Design review of a nanobody against a HIT domain-containing protein

The target is a HIT domain-containing protein from the Terrabacteria group: MCVDGRPEEFEFGIRILSTEETDAYLQKQGWTRGYSVVIWRGRHVAEPMELAEAEAAAYWRDLLRVGRAIDTYFRPMKVNLEIHGNTIPHLHTHVLPRHRLDPIPAPEPAPFPEDELRLDAKALRSLLAR

The starting binder is a 122-residue nanobody: QVQLVESGGGLVQPGGSLRLSCAASGFTYGIIAMGWYRQAPGKQRELVARFFSFGVTDYADSVKGRFTISGDNAKNTVYLQMNSLKPEDTAVYYCNAISGRGLNDRDAKEYWGQGTQVTVSS

Predicted starting complex, target first:
């Protein structure tokens, strides 16, 4: 377990974008390939409506950058953006590529294959650097 | 079997320092968050400090600047360094952890230690 402030990698994710306001992590476990989480950085904020206007704009800008990278690489039918927080109150948004044949309901989270995960992280980082 | 074992509590004079430790073991899934809560007699349990595995740390306003949460990656242990202690800090301090299969695991579970008493008195 690591108490680093803004890790490049932690138990659940590989960082694919880092800005002043956010970090985005490709998730190592989930139910849809490309699942990522955008995490608000800075002061603790639980709900998106607690953000100041400029903070909200920056958060949304970074969120859309991640969504576009996922849209480009995975070519999903939709990109779902979900804000919950029932268990983890710090502001974060799940970015979920959705495909026509996805199961309903969503299956239980499981680890993604390691080689696939590393290739996906590299591709997404490349897209986000442009 | 999950276990959270606190240590380091005790009696200390105002202005003194204590370091609490919480050793965590037995988790099947990863640790999403760990932290410290406290409860004084007749009061509600309140957050003191917590960190999330993605690198965010949160402190109660009443302890900011005096308390520091930290971790030892090699030992799966979380510490609370408590400086400039005040009588108002007197409470039972509890280690807390949240563990699950990922950041969106709806079946993530919360775990508590048994608590360690901290008493700040002349």
């Amino acid at each position: 377990m690591c108490v680093d402030g803004r890790p490049e990698e932690f138990e659940f994710g590989i960082r694919i974008l880092s800005t002043e306001e956010t970090d985005a992590y490709l998730q190592k476990q989930g139910w849809t390939r490309g699942y990522s989480v955008v995490i608000w950085r800075g002061r603790h904020v639980a709900e998106p409506m607690e953000l100041a206007e400029a903070e909200a704009a920056a958060y949304w800008r970074d969120l859309l950058r991640v969504g576009r990278a996922i849209d480009t690489y995975f070519r999903p039918m939709k990109v779902n953006l979900e804000i919950h927080g029932n268990t983890i109150p710090h502001l974060h948004t799940h970015v979920l590529p959705r495909h026509r044949l996805d199961p309903i309901p969503a299956p239980e989270p499981a680890p993604f294959p390691e080689d696939e995960l590393r290739l996906d992280a590299k591709a997404l980082r490349s897209l986000l650097a442009r | 079997q999950v276990q959270l074992v606190e240590s380091g509590g005790g009696l200390v004079q105002p202005g003194g320092s204590l370091r609490l430790s919480c050793a965590a073991s037995g988790f099947t899934y990863g640790i999403i968050a760990m932290g410290w809560y406290r409860q004084a007699p007749g009061k509600q349990r309140e957050l003191v400090a917590r960190f999330f595995s993605f690198g965010v740390t949160d402190y109660a306003d009443s302890v900011k600047g005096r308390f520091t949460i930290s971790g030892d990656n090699a030992k799966n242990t979380v510490y609370l360094q408590m400086n400039s202690l005040k009588p108002e800090d007197t409470a039972v301090y509890y280690c807390n952890a949240i563990s699950g299969r990922g950041l969106n695991d709806r079946d993530a579970k919360e775990y508590w230690g048994q608590g360690t008493q901290v008493t700040v008195s002349s």

The site centres on the target's loop from T87 to H90, together with F10, F12 and the strand residues V37 and I39. The binder's CDR2 lies against the loop, CDR1 touches the target's M1, F12 and I88, and CDR3 reaches its V37 and E108. Numbering is sequential along each chain, with no antibody scheme. All structures and outcomes here come from prediction, and none is measured.

The first step is F52T/R106G. In CDR2, F52 rests on the target's I88, P89 and H90, while R106 in CDR3 only grazes its H84. Predicted binding is far weaker, and the binder cannot be placed reliably. Losing the aromatic ring is the likelier cause, though the changes are not separated.

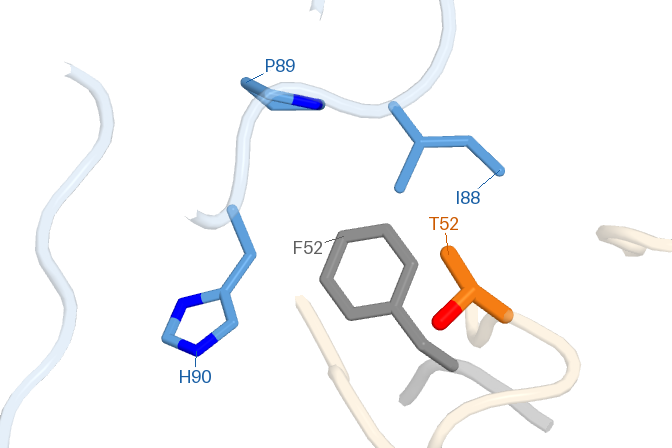
F52T beside the target's I88, P89 and H90, with the old side chain gray, the new one orange and target residues blue. Here and below, any dashes link polar atoms that lie close in one sampled model; the description keeps to bonds found in a majority of the models.

I98N changes a CDR3 isoleucine that lies against the target's T87. Computed binding is about level, and the starting design stays the running best. Asparagine keeps the contact, suggesting that it does not need a hydrophobic side chain.

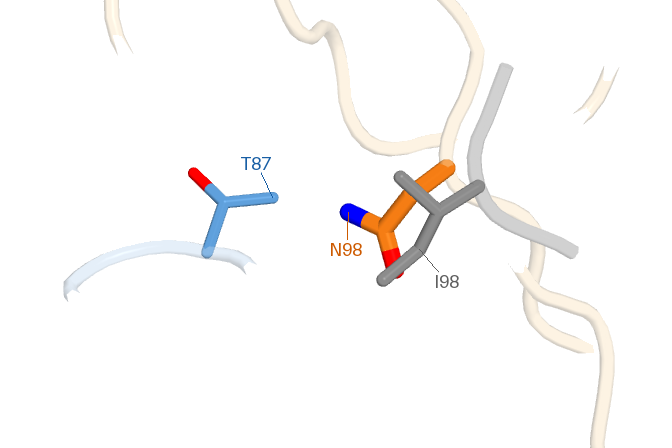
I98N next to the target's T87.

R50V/S53F alters two CDR2 residues: R50 leans on the target's P89, and S53 brushes its F10 and F12. The pair is predicted to bind worse. Valine makes no lasting contact and phenylalanine only skims the target's P7 and F10, so packing seems to be given up for little return.

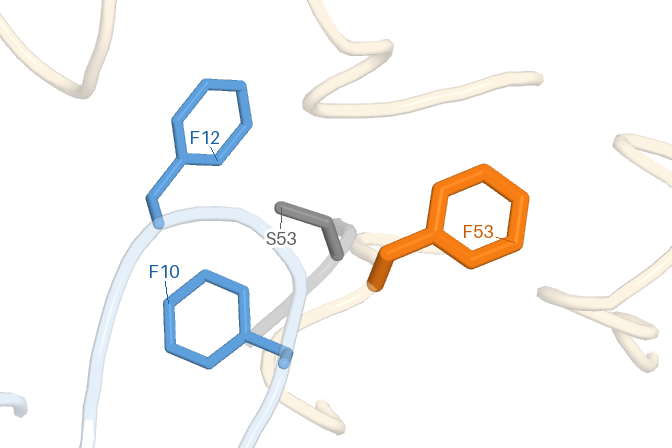
S53F with the target's F10 and F12.

In CDR1, I32L/A33L replaces an isoleucine that sits against the target's F12 and I88 and an alanine with no consistent contact. Computed binding goes up, and both changes are carried forward. L32 keeps the same partners, and L33 lightly touches the target's T87, I88 and P89. The binder's F52 now also meets the target's H44, and its S53 settles on the target's F12. The leucines may seat CDR2 more snugly, but neither can be credited alone.

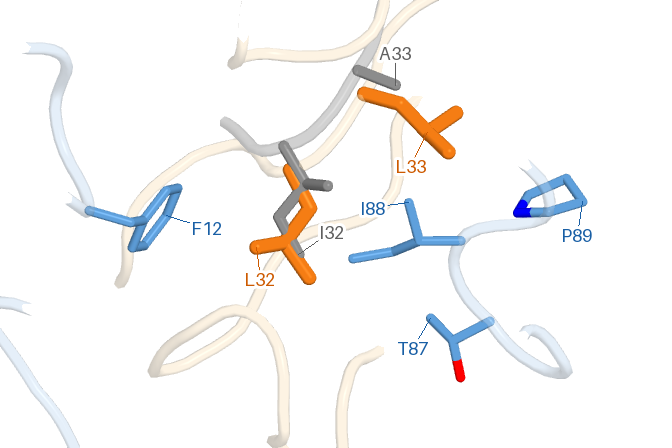
I32L/A33L among the target's F12, T87, I88 and P89.

Next comes F51V/G55I in CDR2. F51 covers the target's M1, C2 and V3, and G55 shares a backbone hydrogen bond with its G5. The variant is far inferior to the running best by the score. No dependable complex emerges, which could reflect lost packing on the target's N-terminus, crowding where glycine was, or both.

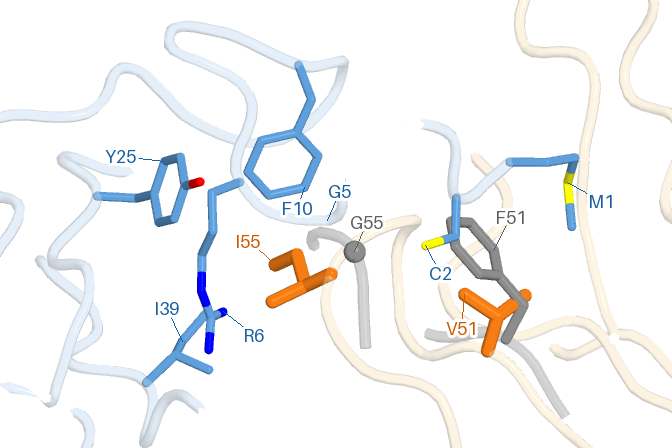
F51V/G55I with target residues including M1, C2 and G5.

R101P replaces the CDR3 arginine that forms a salt bridge with the target's E108 and lies on its P109. Computed binding goes down sharply. Proline still meets P109 and makes a backbone hydrogen bond to the target's Q29, but the bridge is gone and the binder's L103 leaves the target's I88. Lost charge and a stiffer loop may both contribute.

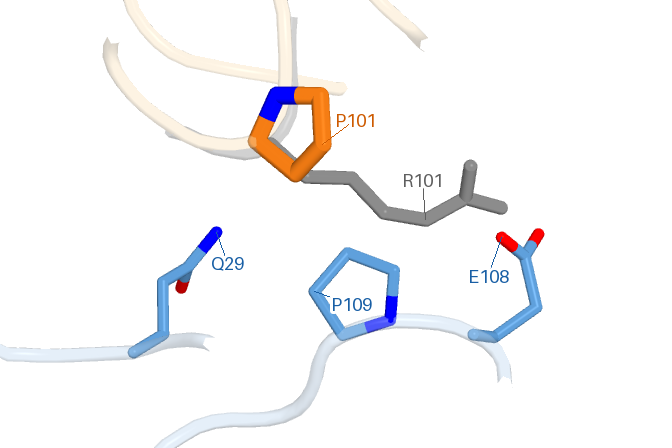
R101P with the target's Q29, E108 and P109.

D58N neutralizes a CDR2 aspartate resting against the target's H44. Predicted binding is essentially unchanged, and the change is not kept. Asparagine makes the same contact, so the charge appears to matter little.

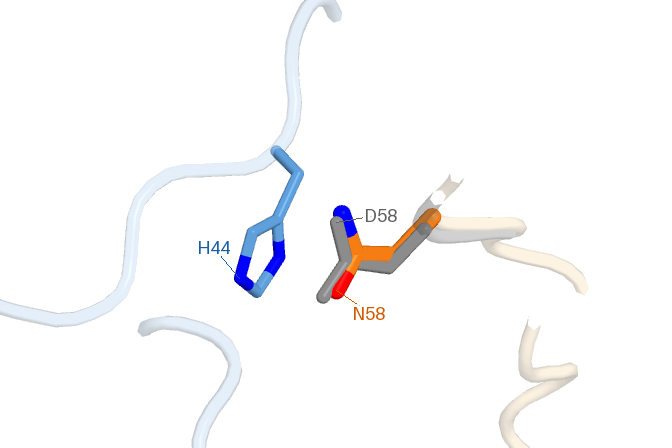
D58N beside the target's H44.

F52I/G100D changes the ring that spans the target's H44, I88, P89 and H90, along with a CDR3 glycine that grazes its F12. This design is predicted to bind far worse and has no trustworthy pose. Isoleucine may cover the loop less well than a flat ring, and aspartate may sit poorly beside the nonpolar F12.

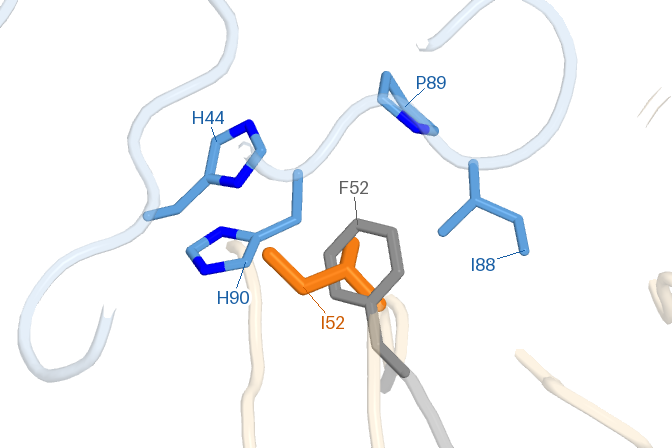
F52I laid onto the earlier design's pose, with the target's H44, I88, P89 and H90.

G55P/R106P introduces two prolines. G55 has its backbone bond to the target's G5, while R106 has no stable partner. Predicted binding is much weaker, and the binder's position becomes uncertain. Proline lacks a backbone NH and cannot adopt many of glycine's conformations, making position 55 the likelier cause, though a stiffened CDR3 is also possible.

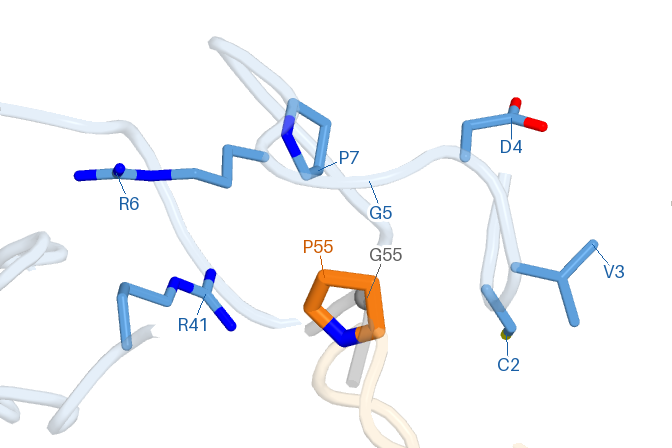
G55P with the target's C2 through P7 and R41.

G55L changes the same glycine alone, again at the backbone bond to the target's G5. It is predicted to diminish binding greatly. The bond disappears, and leucine only brushes the target's G5 and R41. Together with the isoleucine and proline variants, this suggests that the close approach of the backbones depends on glycine's small size or flexibility.

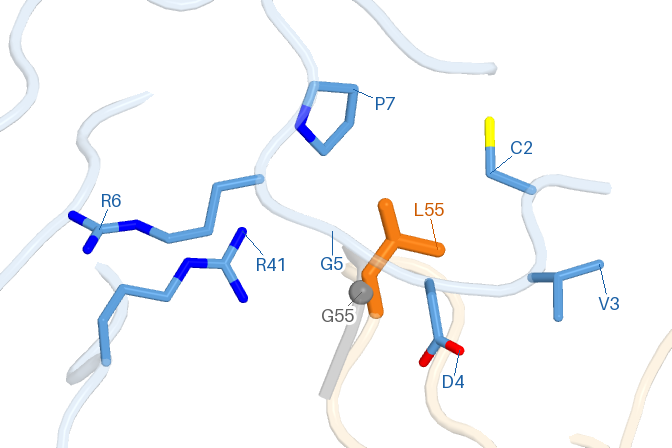
G55L alongside the target's C2 through P7 and R41.

In R50S/L103Y, the arginine lightly touches the target's H44 and P89, and the CDR3 leucine nestles against its V37 and I88. Computed binding goes far down, leaving no reliable pose. A tyrosine hydroxyl may be unwelcome in this hydrophobic spot, but R50 was also replaced in an earlier losing pair, so either change could be responsible.

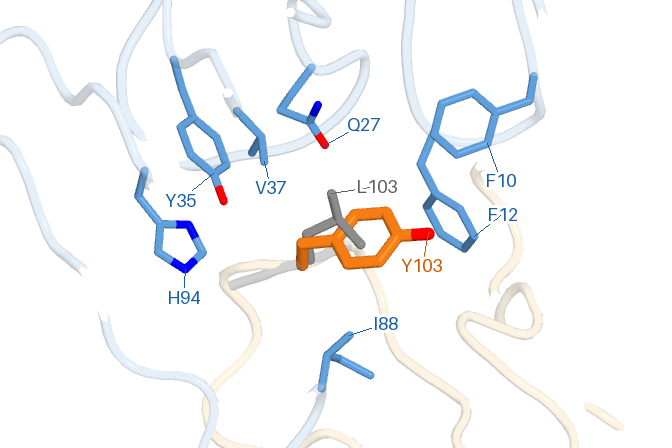
L103Y among target residues including F10, F12, V37 and I88.

R101S/G102S replaces the arginine paired with the target's E108 and a glycine that skims its F12 and Q29. The result is inferior by the score. S102 packs against Q29, but S101 makes only glancing contacts. Both replacements of R101 lose the salt bridge and fare worse, which points to a useful charge pair.

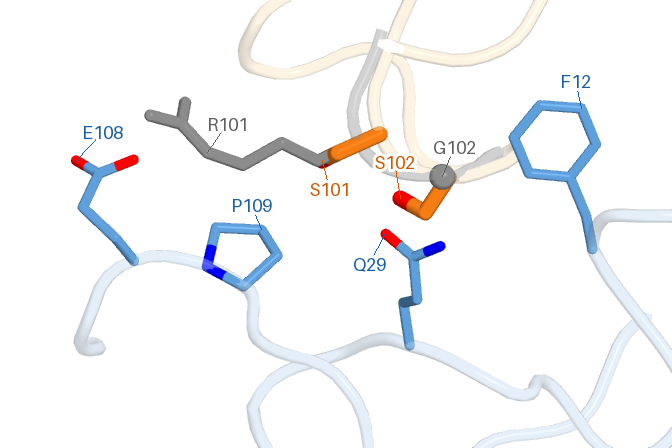
R101S/G102S with the target's F12, Q29, E108 and P109.

Y29F/F52L changes a CDR1 tyrosine that just reaches the target's E11 and the phenylalanine on its H44, I88, P89 and H90. Predicted binding is far weaker. F29 keeps the same faint contact, whereas L52 loses I88, as does the binder's F54, and its S53 no longer packs against the target's F10 and F12. Every replacement of F52 has come with a second change, but their shared outcome suggests that the ring matters.

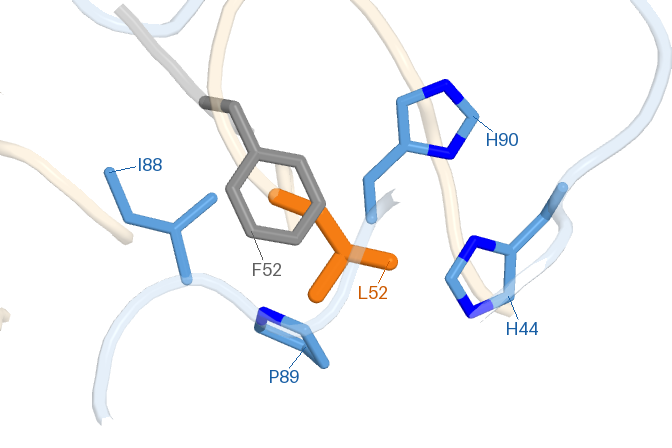
F52L against the target's H44, I88, P89 and H90.

F54R replaces a CDR2 ring lodged among the target's F10, I39, I88 and H90, at a position whose backbone bonds to the target's R41. The variant is predicted to bind much worse and cannot be placed with confidence. Burying a charge in this largely hydrophobic pocket is probably costly.

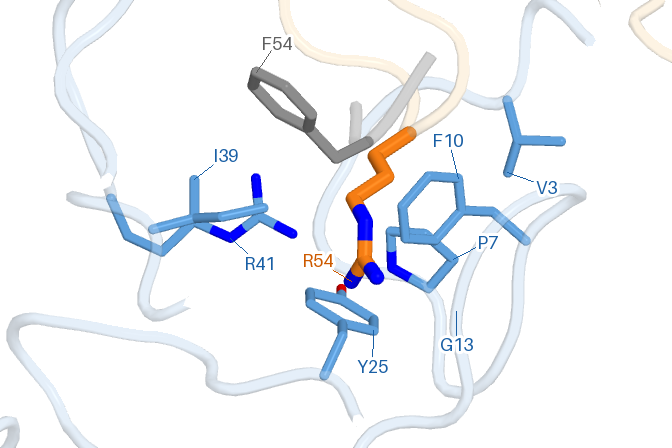
F54R laid onto the earlier design's pose, with target residues including F10, I39 and R41.

T57K changes a CDR2 threonine in slight contact with the target's D4 and H44. It is predicted to boost binding and joins the running best. Lysine forms a salt bridge with D4, the likely source of the gain, since it has the length and charge that threonine lacks. Elsewhere the binder's L103 picks up the target's F12, while its I98 loses the target's T87.

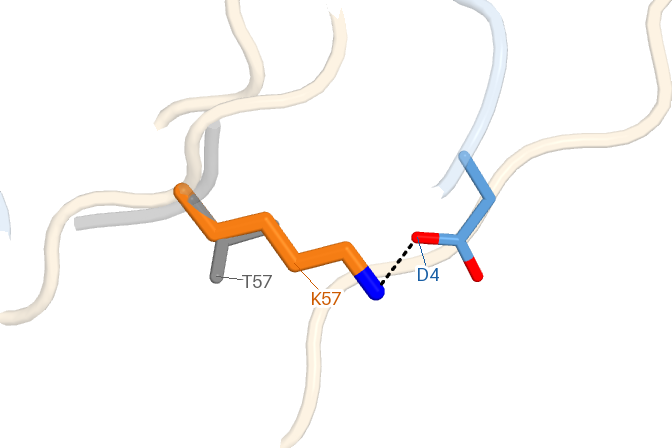
T57K beside the target's D4.

D58N/L103F combines changes at the aspartate on the target's H44 and the leucine on its F12, V37 and I88. Predicted binding is stronger, and both are carried forward. N58 stays on H44, while F103 keeps leucine's partners and adds the target's F10 and H92. Because D58N alone made little difference on an earlier design, the gain probably comes from the larger ring filling this pocket.

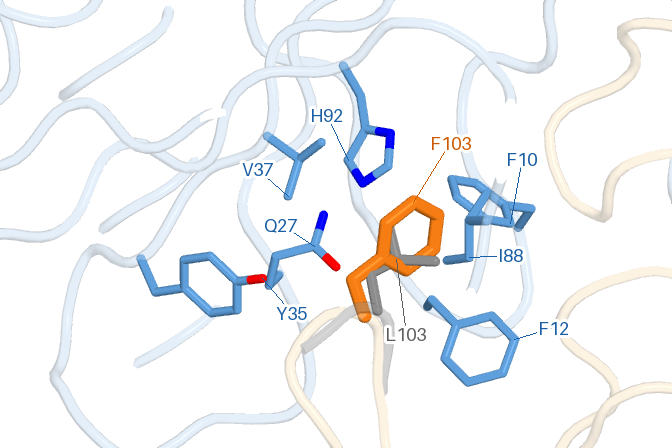
L103F among target residues including F10, F12, V37, I88 and H92.

G100R replaces the CDR3 glycine that grazes the target's F12. Computed binding goes down steeply, and no convincing complex forms. The faint original contact does not explain this. As with aspartate here, the loop may lack room for a charged side chain or may need glycine's flexibility.

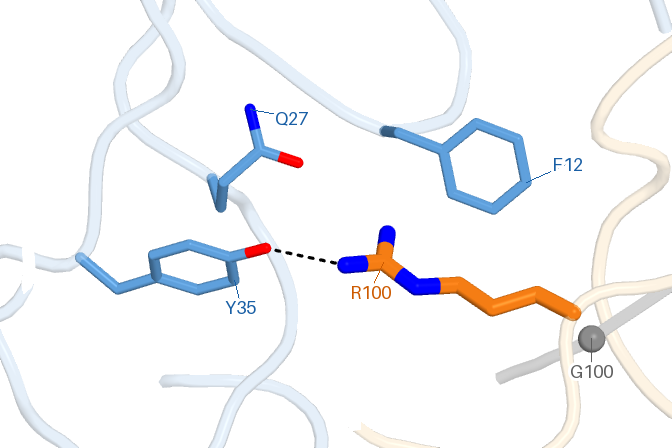
G100R with the target's F12, Q27 and Y35.

G30L/F54D changes a CDR1 glycine that brushes the target's E11 and F12, and the ring held by its F10, I39, I88 and H90. The design is far inferior by the score, with no settled pose. As with F54R, a charge in place of the ring is the probable cause, although G30L may contribute.

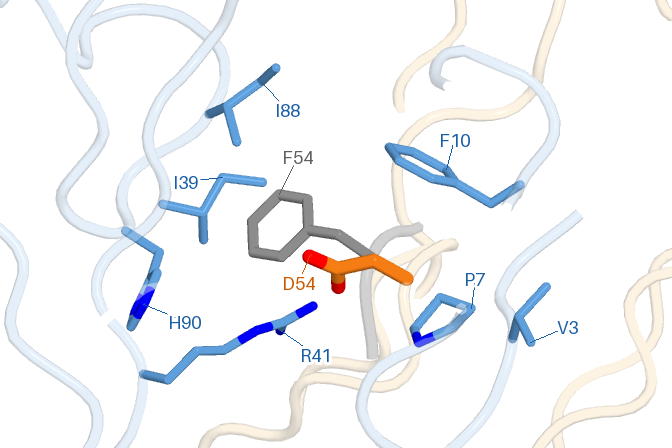
F54D laid onto the earlier design's pose, with target residues including F10, I39, I88 and H90.

The best design overall carries I32L/A33L/T57K/D58N/L103F, has a confidently modelled interface and is predicted to bind far better than the start: QVQLVESGGGLVQPGGSLRLSCAASGFTYGILLMGWYRQAPGKQRELVARFFSFGVKNYADSVKGRFTISGDNAKNTVYLQMNSLKPEDTAVYYCNAISGRGFNDRDAKEYWGQGTQVTVSS

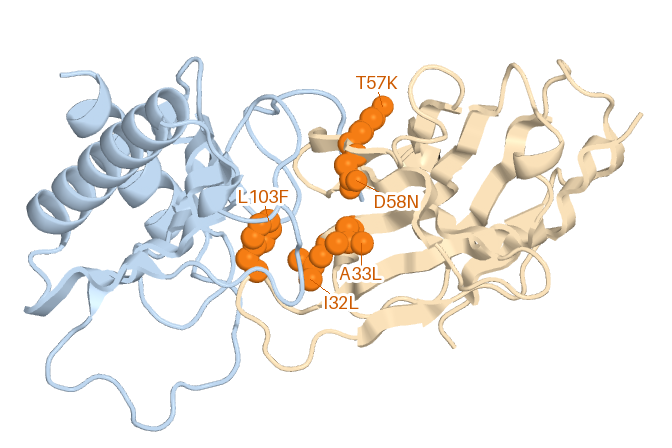
The final complex, with the target pale blue, the binder pale orange and side chains that differ from the start as orange spheres.

The predictions favor a binder that covers this target's hydrophobic surface with aromatic rings. The binder's F52 lies across the target's H44 and I88 to H90, F54 sits by the target's F10 and I39, and F103 reaches the target's F10, F12, V37 and H92. All three meet the target's I88, and the CDR1 leucine pair at 32 and 33 appears to support them. Around this core, positive side chains are favored at binder positions 57 and 101, opposite the target's D4 and E108. Along the target's N-terminus, the final model has the binder's F51 packed against the chain, with its S53 and G55 making backbone hydrogen bonds to the target's V3.

The predictions also favor keeping glycine at binder positions 55 and 100, while 58 and 98 tolerate asparagine. They argue against a charge at 54 and against removing the arginine at 101. On the less certain evidence of paired changes, they also discourage nonaromatic residues at 51 and 52, short side chains at 50 and tyrosine at 103.